# Fitting an antibody to a YhzD-like protein

How can an antibody hold a surface that mixes greasy patches with acidic side chains and exposed backbone? Nonpolar groups favor burial, while polar groups need partners to repay the water they lose. That was the problem posed by this site on a YhzD-like protein from Bacillales, where a helix lay beside a set of strands.

The target: MYHMTVFDLDGKVLYDEVLHANTDQEAKKVGYAWLSEHNHEDKPHRIFHTTGRLVSFKPHSFQLHQAKSS

The starting antibody Fv: VH: EVQLVESGGDLVKPGGSLKLSCAASRFTFSNNTMSWVRQTPDKRLEWVATILGLVNITYYPDSVKGRFTISRDNAKNTLYLQMSSLRSEDTAMYYCARNERSAMIYWGQGTSVTVSS VL: DVVMTQTPLSLPVSLGDQASISCRSSQSLLLIFGGSSLHWYLQKPGQSPKVLMYKASNRASGVSDRFSGSGSGTDFTLKISRVEAEDLGVYFCSQTYTLPYTFGAGTKLELK

Predicted complex (target, then binder):
């Protein structure tokens, strides 16, 4: 079983749902489709298996902050 | 406002086939997760199929897997449900829906399918 | 499959009454940060279902603040503070935590 969490730049939770997938590749496809559908590709996220294995990760803040400041 | 209008419901014999359509307007169709849900004569709701927005990933319950295919034509803003090997238990009102936050936020008016000898 | 059990199946009321509808899931619907993948729909007579609440306690756009949802995990409640005629119909809960997505059998809110 896979989960995705997505945060805004202030750390507010934008998404906290189960991803219905059978493989790591399918979990990434499902999660990235949601991010694209909601225009949140620039937001920090995690996709992980319930065993704790991290499948995808986009870190918070420094690069997004620098892009906005430039 | 989002509008969803189903069509193609009919009376068919067991073993037959039918293709339902759902015309969508007032949103970017290709970016949205869409579902079919049916309401049987006893008024129970049953999820039938989901297709994800920007990818060709589809999901079905075991009751219809292998017999039903959800698809869409983004150029026509139309969602489809191809049904085959129809059974009497497939008799229902069929709704298309747009999902948001996993919930089915917008529903069409439904199209009626009757499978009878 | 996750079984969604609604009680009562029929709820006779007078206009102005408070109403409370229960939904119980056969397994936890709890998400990582405390939400639950539980949604409420209202089907008025002769109409298609319409979303009322999503993720247990969030009202959908345009839904009156007379409606409130509570609960987490396995036990959920929908409350109507003062029933109006437009609230009559069948209320369904549903889960989207795991496939297949499943619905409760419905609670019919009707006049005495």
């Amino acid at each position: 079983m896979y989960h995705m969490t997505v945060f805004d730049l202030d750390g507010k939770v934008l998404y906290d749902e189960v991803l219905h997938a059978n493989t790591d590749q399918e979990a990434k496809k499902v999660g990235y489709a949601w991010l694209s559908e909601h225009n949140h590709e620039d937001k920090p996220h995690r996709i992980f298996h319930t065993t704790g294995r991290l499948v995808s990760f986009k870190p918070h803040s420094f690069q997004l902050h620098q892009a906005k400041s430039s | 406002e989002v509008q969803l209008v189903e069509s193609g419901g009919d009376l068919v014999k067991p073993g037959g086939s039918l293709k339902l359509s759902c015309a969508a307007s007032r949103f970017t169709f290709s970016n949205n997760t869409m579902s079919w849900v049916r309401q049987t004569p006893d008024k129970r709701l049953e999820w039938v199929a989901t297709i994800l927005g920007l990818v060709n990933i589809t999901y079905y319950p075991d009751s219809v897997k292998g017999r039903f295919t959800i698809s869409r034509d983004n150029a026509k803003n139309t969602l489809y449900l191809q049904m085959s090997s129809l059974r009497s238990e497939d008799t229902a009102m069929y709704y298309c829906a747009r999902n948001e936050r996993s919930a089915m936020i917008y529903w069409g008016q439904g199209t009626s399918v009757t499978v009878s000898s | 499959d996750v079984v969604m059990t609604q009680t009562p199946l029929s709820l006779p009321v007078s206009l102005g009454d408070q109403a409370s509808i229960s939904c119980r899931s056969s397994q936890s619907l709890l998400l990582i940060f405390g939400g639950s993948s539980l949604h409420w729909y209202l089907q008025k007579p002769g109409q298609s279902p319409k979303v009322l609440m999503y993720k247990a306690s969030n009202r959908a756009s345009g839904v009156s603040d007379r409606f409130s949802g509570s609960g987490s995990g396995t036990d959920f409640t929908l409350k109507i503070s003062r029933v109006e005629a437009e609230d009559l119909g069948v209320y369904f809960c549903s889960q989207t935590y795991t496939l297949p997505y499943t619905f409760g059998a419905g609670t019919k809110l009707e006049l005495k």

Every structure and outcome here came from computation, with nothing measured in an assay. Numbering runs sequentially along each chain. Antibody residues carry HC or LC, for heavy or light chain, and unprefixed residues belong to the target.

In the starting model, HC CDR-H2 lay along the helix at K29, V30, A33 and S36. LC CDR-L1 covered the strands around T5 and D16, and both chains met H20. Each step was compared with the current lead, initially this design.

## LC S37T

Our first replacement, LC S37T, was a large predicted setback. The CDR-L1 serine had only grazed E17, and with threonine the antibody could not be placed reliably. An extra methyl may have crowded the loop, but so faint a contact explained little.

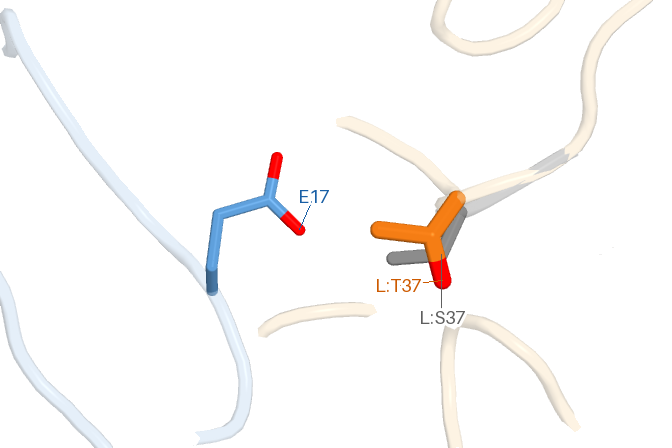
LC S37T near target E17, overlaid on the earlier pose, with the old side chain gray, the new one orange and target residues blue. Each close-up shows one of several predicted models, with close polar atoms joined by dashes; the text counts only contacts that most of the models share.

## HC S102T and LC G34D

Once HC S102T and LC G34D were introduced, the predicted interaction weakened sharply. The CDR-H3 serine had brushed E17 and the CDR-L1 glycine D16; afterward, no dependable pose emerged. A new carboxylate near D16 could have been repelled, though either replacement might have been responsible.

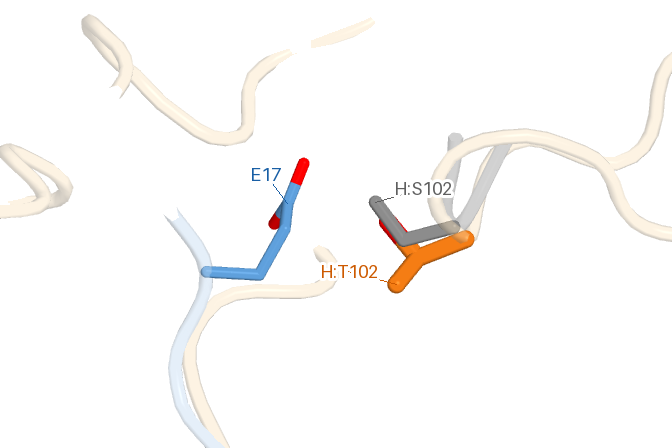
HC S102T near target E17, with the variant laid onto the earlier pose.

## HC T33R

Under HC T33R, predicted affinity went up. The CDR-H1 threonine had just reached E37, and arginine made only glancing contact with V30 and E37. Nearby, HC L54 gained a backbone hydrogen bond to E37. A positive charge plausibly suited this acidic part of the helix, and the variant became the current lead.

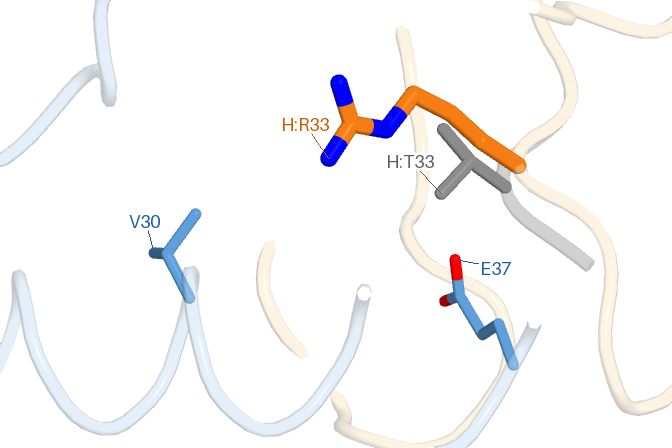
HC T33R with target V30 and E37.

## LC Y97P and LC Y101T

Pairing LC Y97P with LC Y101T brought a major setback in the prediction. In CDR-L3, LC Y97 had rested on M1 and V18, while LC Y101 had packed against H20 and hydrogen-bonded to it. Without them, the pose became uncertain. Losing two broad rings probably cost too much, and proline may also have reshaped the loop.

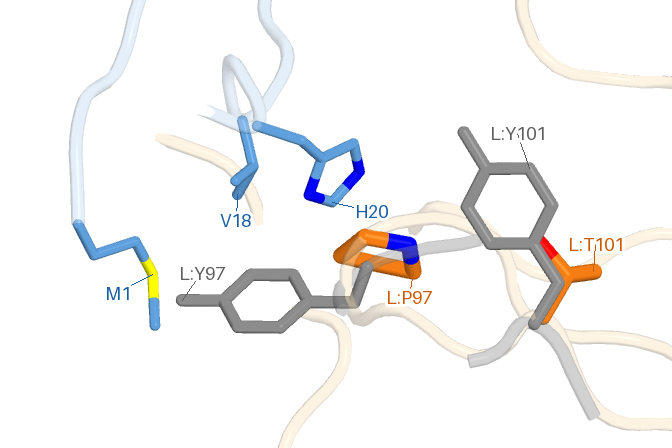
LC Y97P and LC Y101T with target M1, V18 and H20.

## LC G34L and LC L99F

With LC G34L and LC L99F in place, the modelled interaction weakened greatly. The glycine had skimmed D16 and the CDR-L3 leucine had leaned on H20, but the variant found no convincing placement. Both replacements added bulk, so crowding was possible. This was also the second pair to remove LC G34, hinting, without proof, that its loop needed glycine's flexibility.

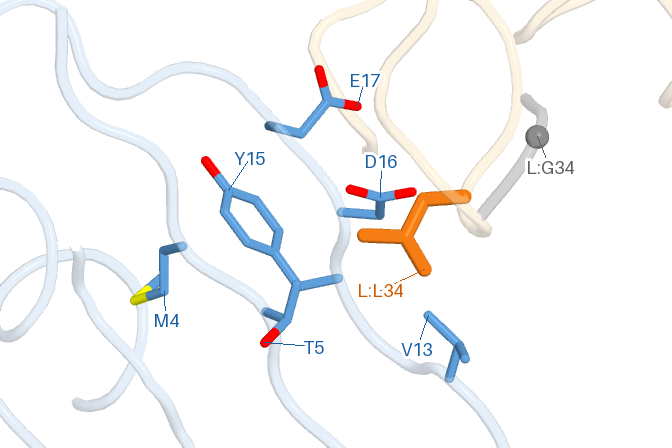
LC G34L, overlaid on the earlier pose, with target M4, T5, V13, Y15, D16 and E17.

## LC L99Q

Under LC L99Q, computed affinity held steady. Glutamine lay against H20 just as leucine had, suggesting that this position could accept a polar side chain of similar size. The current lead kept its leucine.

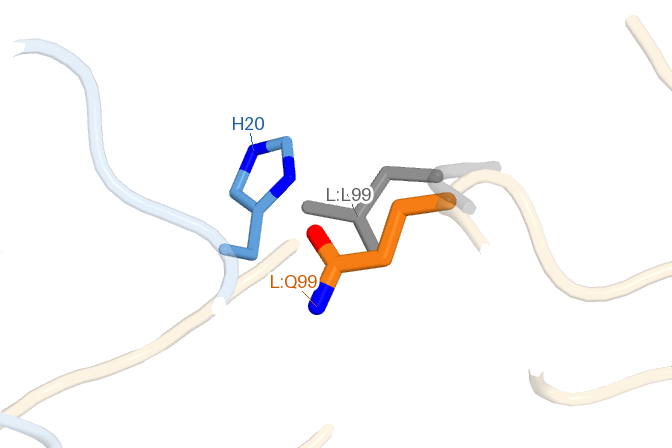
LC L99Q with target H20.

## HC R101N and LC T98R

The combination of HC R101N and LC T98R was a predicted improvement. In CDR-H3, arginine had hardly met E17, whereas the shorter asparagine packed against Y15 and hydrogen-bonded to W34. In CDR-L3, a threonine at the fringe of H20 became an arginine resting on M1. Either gain could have mattered, and both replacements entered the current lead.

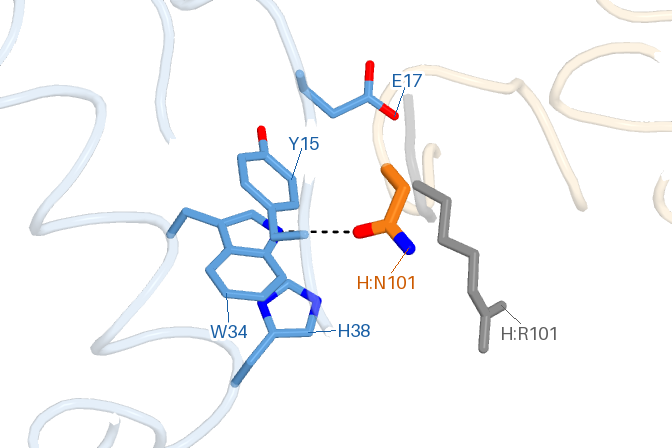
HC R101N with target Y15, E17, W34 and H38.

## HC S102G and LC K55F

Once HC S102G and LC K55F came in, the predicted interaction weakened. By then, HC S102 was hydrogen-bonding to E17, while LC K55 in CDR-L2 formed a salt bridge with E17 and a hydrogen bond to the D16 backbone. Neither new residue kept a consistent contact. The likely cost was depriving one carboxylate of two polar partners.

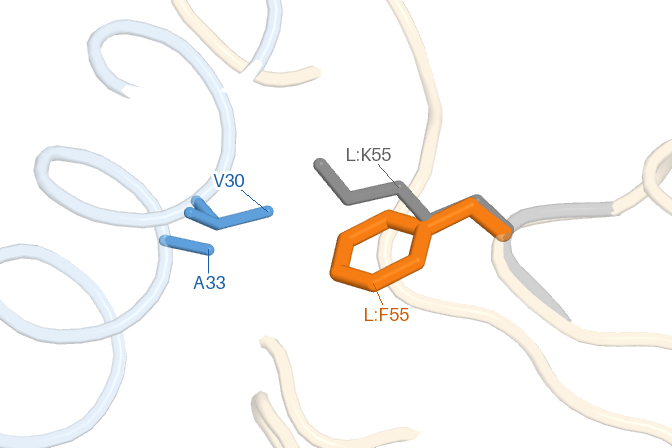
LC K55F with target V30 and A33, the old binder laid onto the new pose.

## HC L52D and HC Y59V

Under HC L52D and HC Y59V, both in CDR-H2, expected affinity fell steeply. Leucine had covered V30, which aspartate scarcely reached. Valine lost the tyrosine's packing on H20 and its hydrogen bond to that residue's backbone. HC I57 picked up E26, but HC G53 and HC L54 lost contacts at the end of the helix. Removing two supports seemed to have loosened the loop's hold.

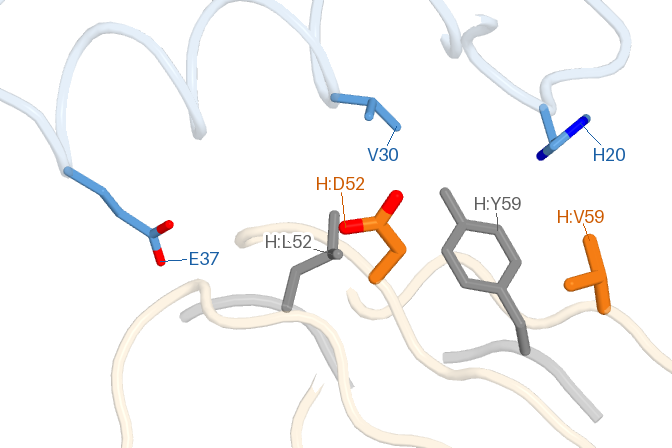
HC L52D and HC Y59V with target H20, V30 and E37.

## HC G53E and HC I57K

HC G53E with HC I57K amounted to a modelled setback. Glycine's backbone hydrogen bond to E37 gave way to glutamate pressed against that same acid. Lysine traded isoleucine's packing on K29 for a salt bridge with E26, and HC L54 shifted from S36 toward A33. The new ion pair apparently could not repay the lost contacts and the meeting of like charges.

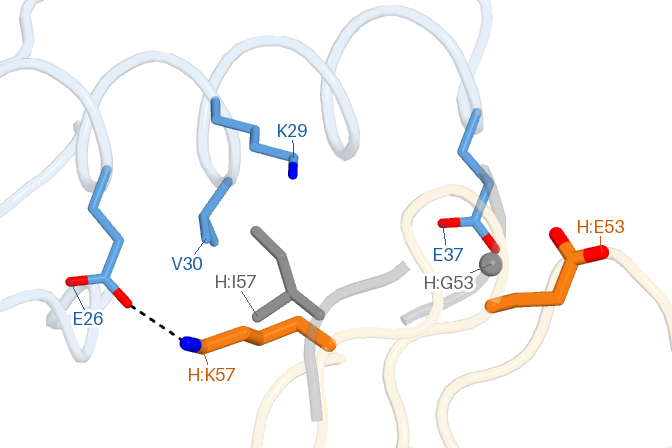
HC G53E and HC I57K with target E26, K29, V30 and E37.

## HC L54P and LC R98P

After HC L54P and LC R98P were introduced, the computed interaction became far weaker. The leucine had packed on S36 and E37 and made a backbone hydrogen bond to E37; proline, which has no amide hydrogen, kept only the E37 packing. The other proline merely brushed M1 and H20, where arginine had rested on M1. LC Y97 gained a backbone hydrogen bond to H20, evidently too little compensation.

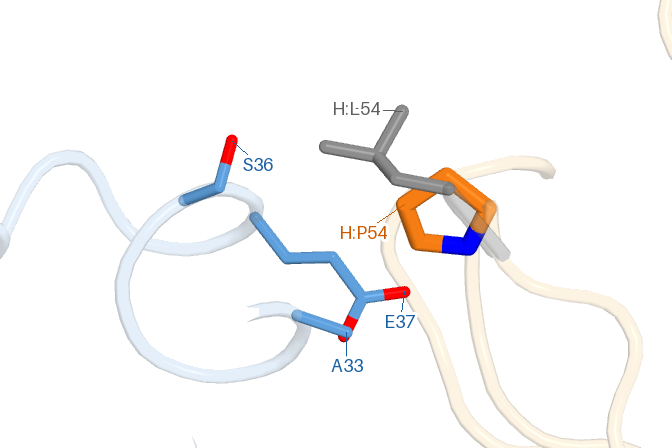
HC L54P with target A33, S36 and E37.

## LC I32K

Under LC I32K, predicted affinity went down. Both side chains sat on H3, T5 and F48, and both residues made a backbone hydrogen bond to D16, so the contacts alone did not explain it. Perhaps lysine paid for bringing its charge into a patch better suited to hydrocarbon.

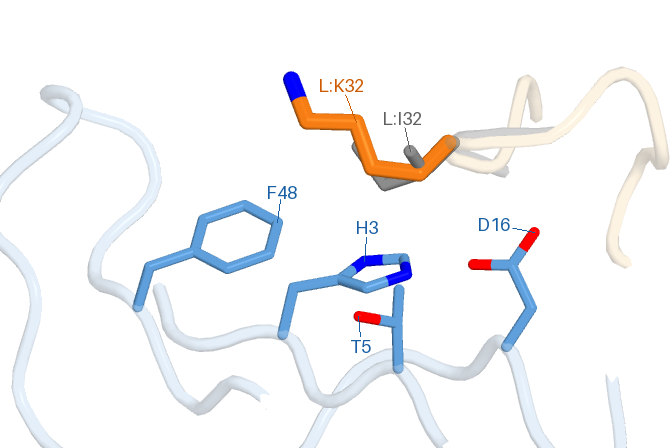
LC I32K with target H3, T5, D16 and F48.

## HC N31R and LC T96N

Together, HC N31R and LC T96N gave a computed improvement. The CDR-H1 asparagine had simply packed against E37. Arginine kept that contact and added hydrogen bonds to N39 and the S36 backbone, while HC R33 settled against E37. LC position 96 only grazed H20 before and after. The contacts pointed toward the arginine, although it was not tested alone, and both replacements joined the current lead.

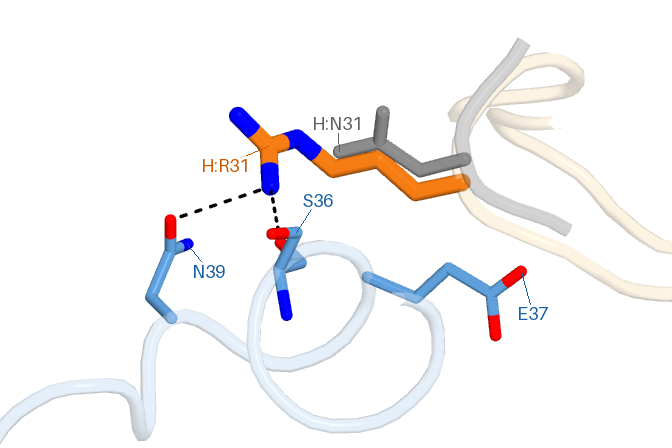
HC N31R with target S36, E37 and N39.

## HC R33Y and HC L52Y

Once HC R33Y and HC L52Y were made, the predicted interaction weakened drastically. HC R33 had by now been hydrogen-bonding to the V30 backbone, packing on W34 and E37, and forming a salt bridge with E37. Its tyrosine successor only skimmed V30. HC Y52 kept the leucine's V30 contact and added A33 and a hydrogen bond to the W34 backbone, but HC R31 and HC G53 lost their hydrogen bonds. The two rings appeared to dismantle a polar network.

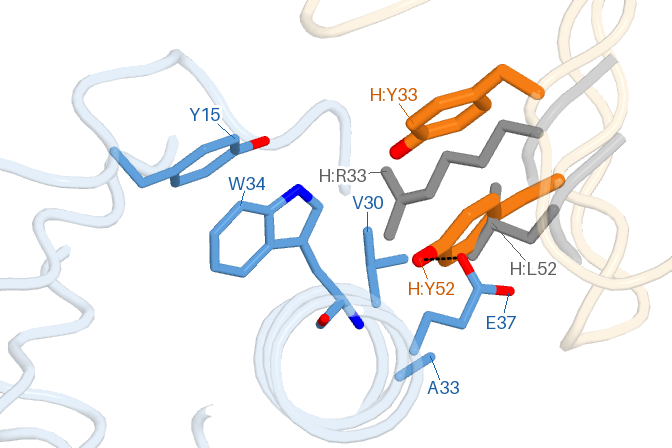
HC R33Y and HC L52Y with target Y15, V30, A33, W34 and E37.

## HC L52H and HC G53D

Under HC L52H and HC G53D, modelled affinity dropped a long way. Histidine still lay on V30, but aspartate put a negative charge beside E37 where glycine had offered a backbone hydrogen bond. HC R33 lost its V30 hydrogen bond and its packing on W34 and E37, despite new contacts for HC L54 and HC I57. As with glutamate at this position, repulsion was a plausible contributor.

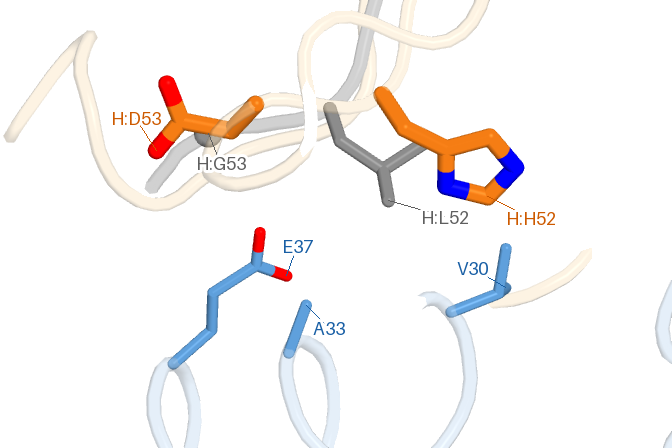
HC L52H and HC G53D with target V30, A33 and E37.

## HC R31M and LC Y101G

HC R31M with LC Y101G was a severe predicted setback. Methionine preserved the packing on E37 but lost arginine's hydrogen bonds to S36 and N39. Glycine gave up the tyrosine's packing and hydrogen bond at H20. New backbone hydrogen bonds from LC N96 and LC Y97 to H20 seemingly could not offset losses in both places.

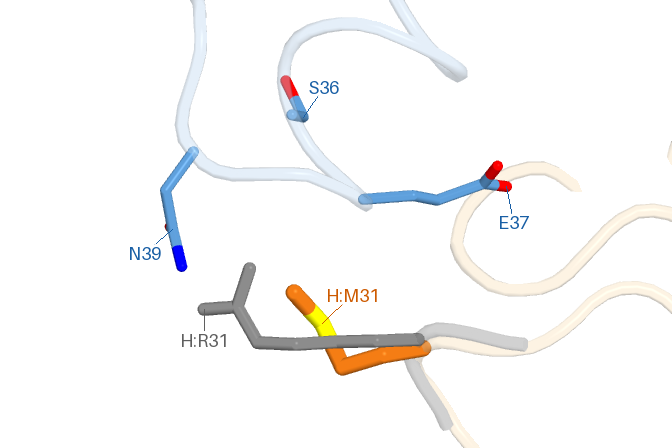
HC R31M with target S36, E37 and N39.

## LC I32L

Once LC I32L was introduced, the predicted interaction persisted essentially unaltered. Leucine reproduced the packing on H3, T5 and F48 and the backbone hydrogen bond to D16. Set beside lysine, this suggested that nonpolar character mattered more than branching. The current lead stayed as it was.

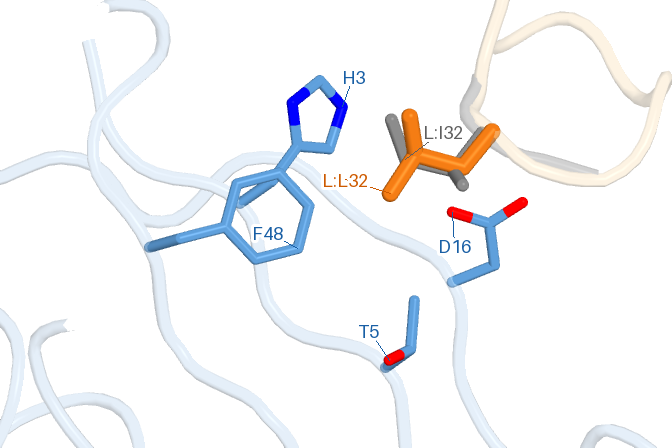
LC I32L with target H3, T5, D16 and F48.

## What this target wants

The best design carried HC N31R, HC T33R, HC R101N, LC T96N and LC T98R. It was predicted to bind far better than the start, with a confidently modelled interface.

Its sequence: VH: EVQLVESGGDLVKPGGSLKLSCAASRFTFSRNRMSWVRQTPDKRLEWVATILGLVNITYYPDSVKGRFTISRDNAKNTLYLQMSSLRSEDTAMYYCARNENSAMIYWGQGTSVTVSS VL: DVVMTQTPLSLPVSLGDQASISCRSSQSLLLIFGGSSLHWYLQKPGQSPKVLMYKASNRASGVSDRFSGSGSGTDFTLKISRVEAEDLGVYFCSQNYRLPYTFGAGTKLELK

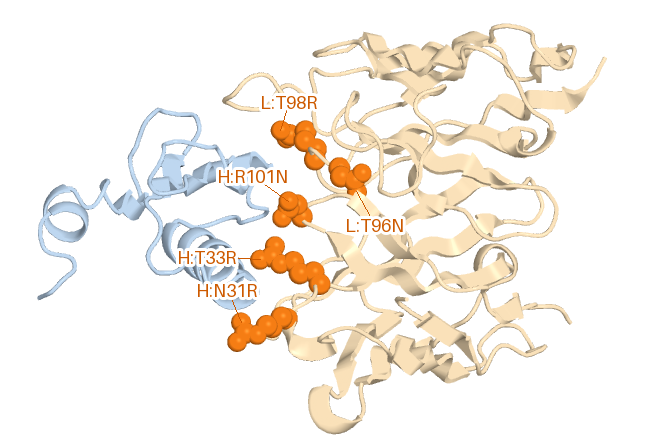
The final complex, with the target pale blue, the binder pale orange and side chains that differ from the start as orange spheres.

Along the helix, the predictions favored arginines at HC 31 and HC 33, supplying positive charge and hydrogen bonds around E37. Beside them, they favored keeping HC G53 and the nonpolar HC L52, HC L54, HC V55 and HC I57.

On the strands, they favored an aliphatic residue at LC 32, next to LC F33, with both backbones bonding to D16. E17 was served by the hydroxyl of HC S102 and the charge of LC K55, and W34 by the small amide of HC N101. Tyrosines at HC 59, LC 97 and LC 101 held the region around H20, V18 and M1, helped by LC R98, while LC 99 accepted leucine or glutamine.

The predictions disfavored lysine at LC 32 and even threonine at LC 37. More tentatively, because these replacements came in pairs, they argued against acids near E37 or D16, prolines in the contacting loops, substitutes for HC L52 or LC G34, and trimming the tyrosines around H20.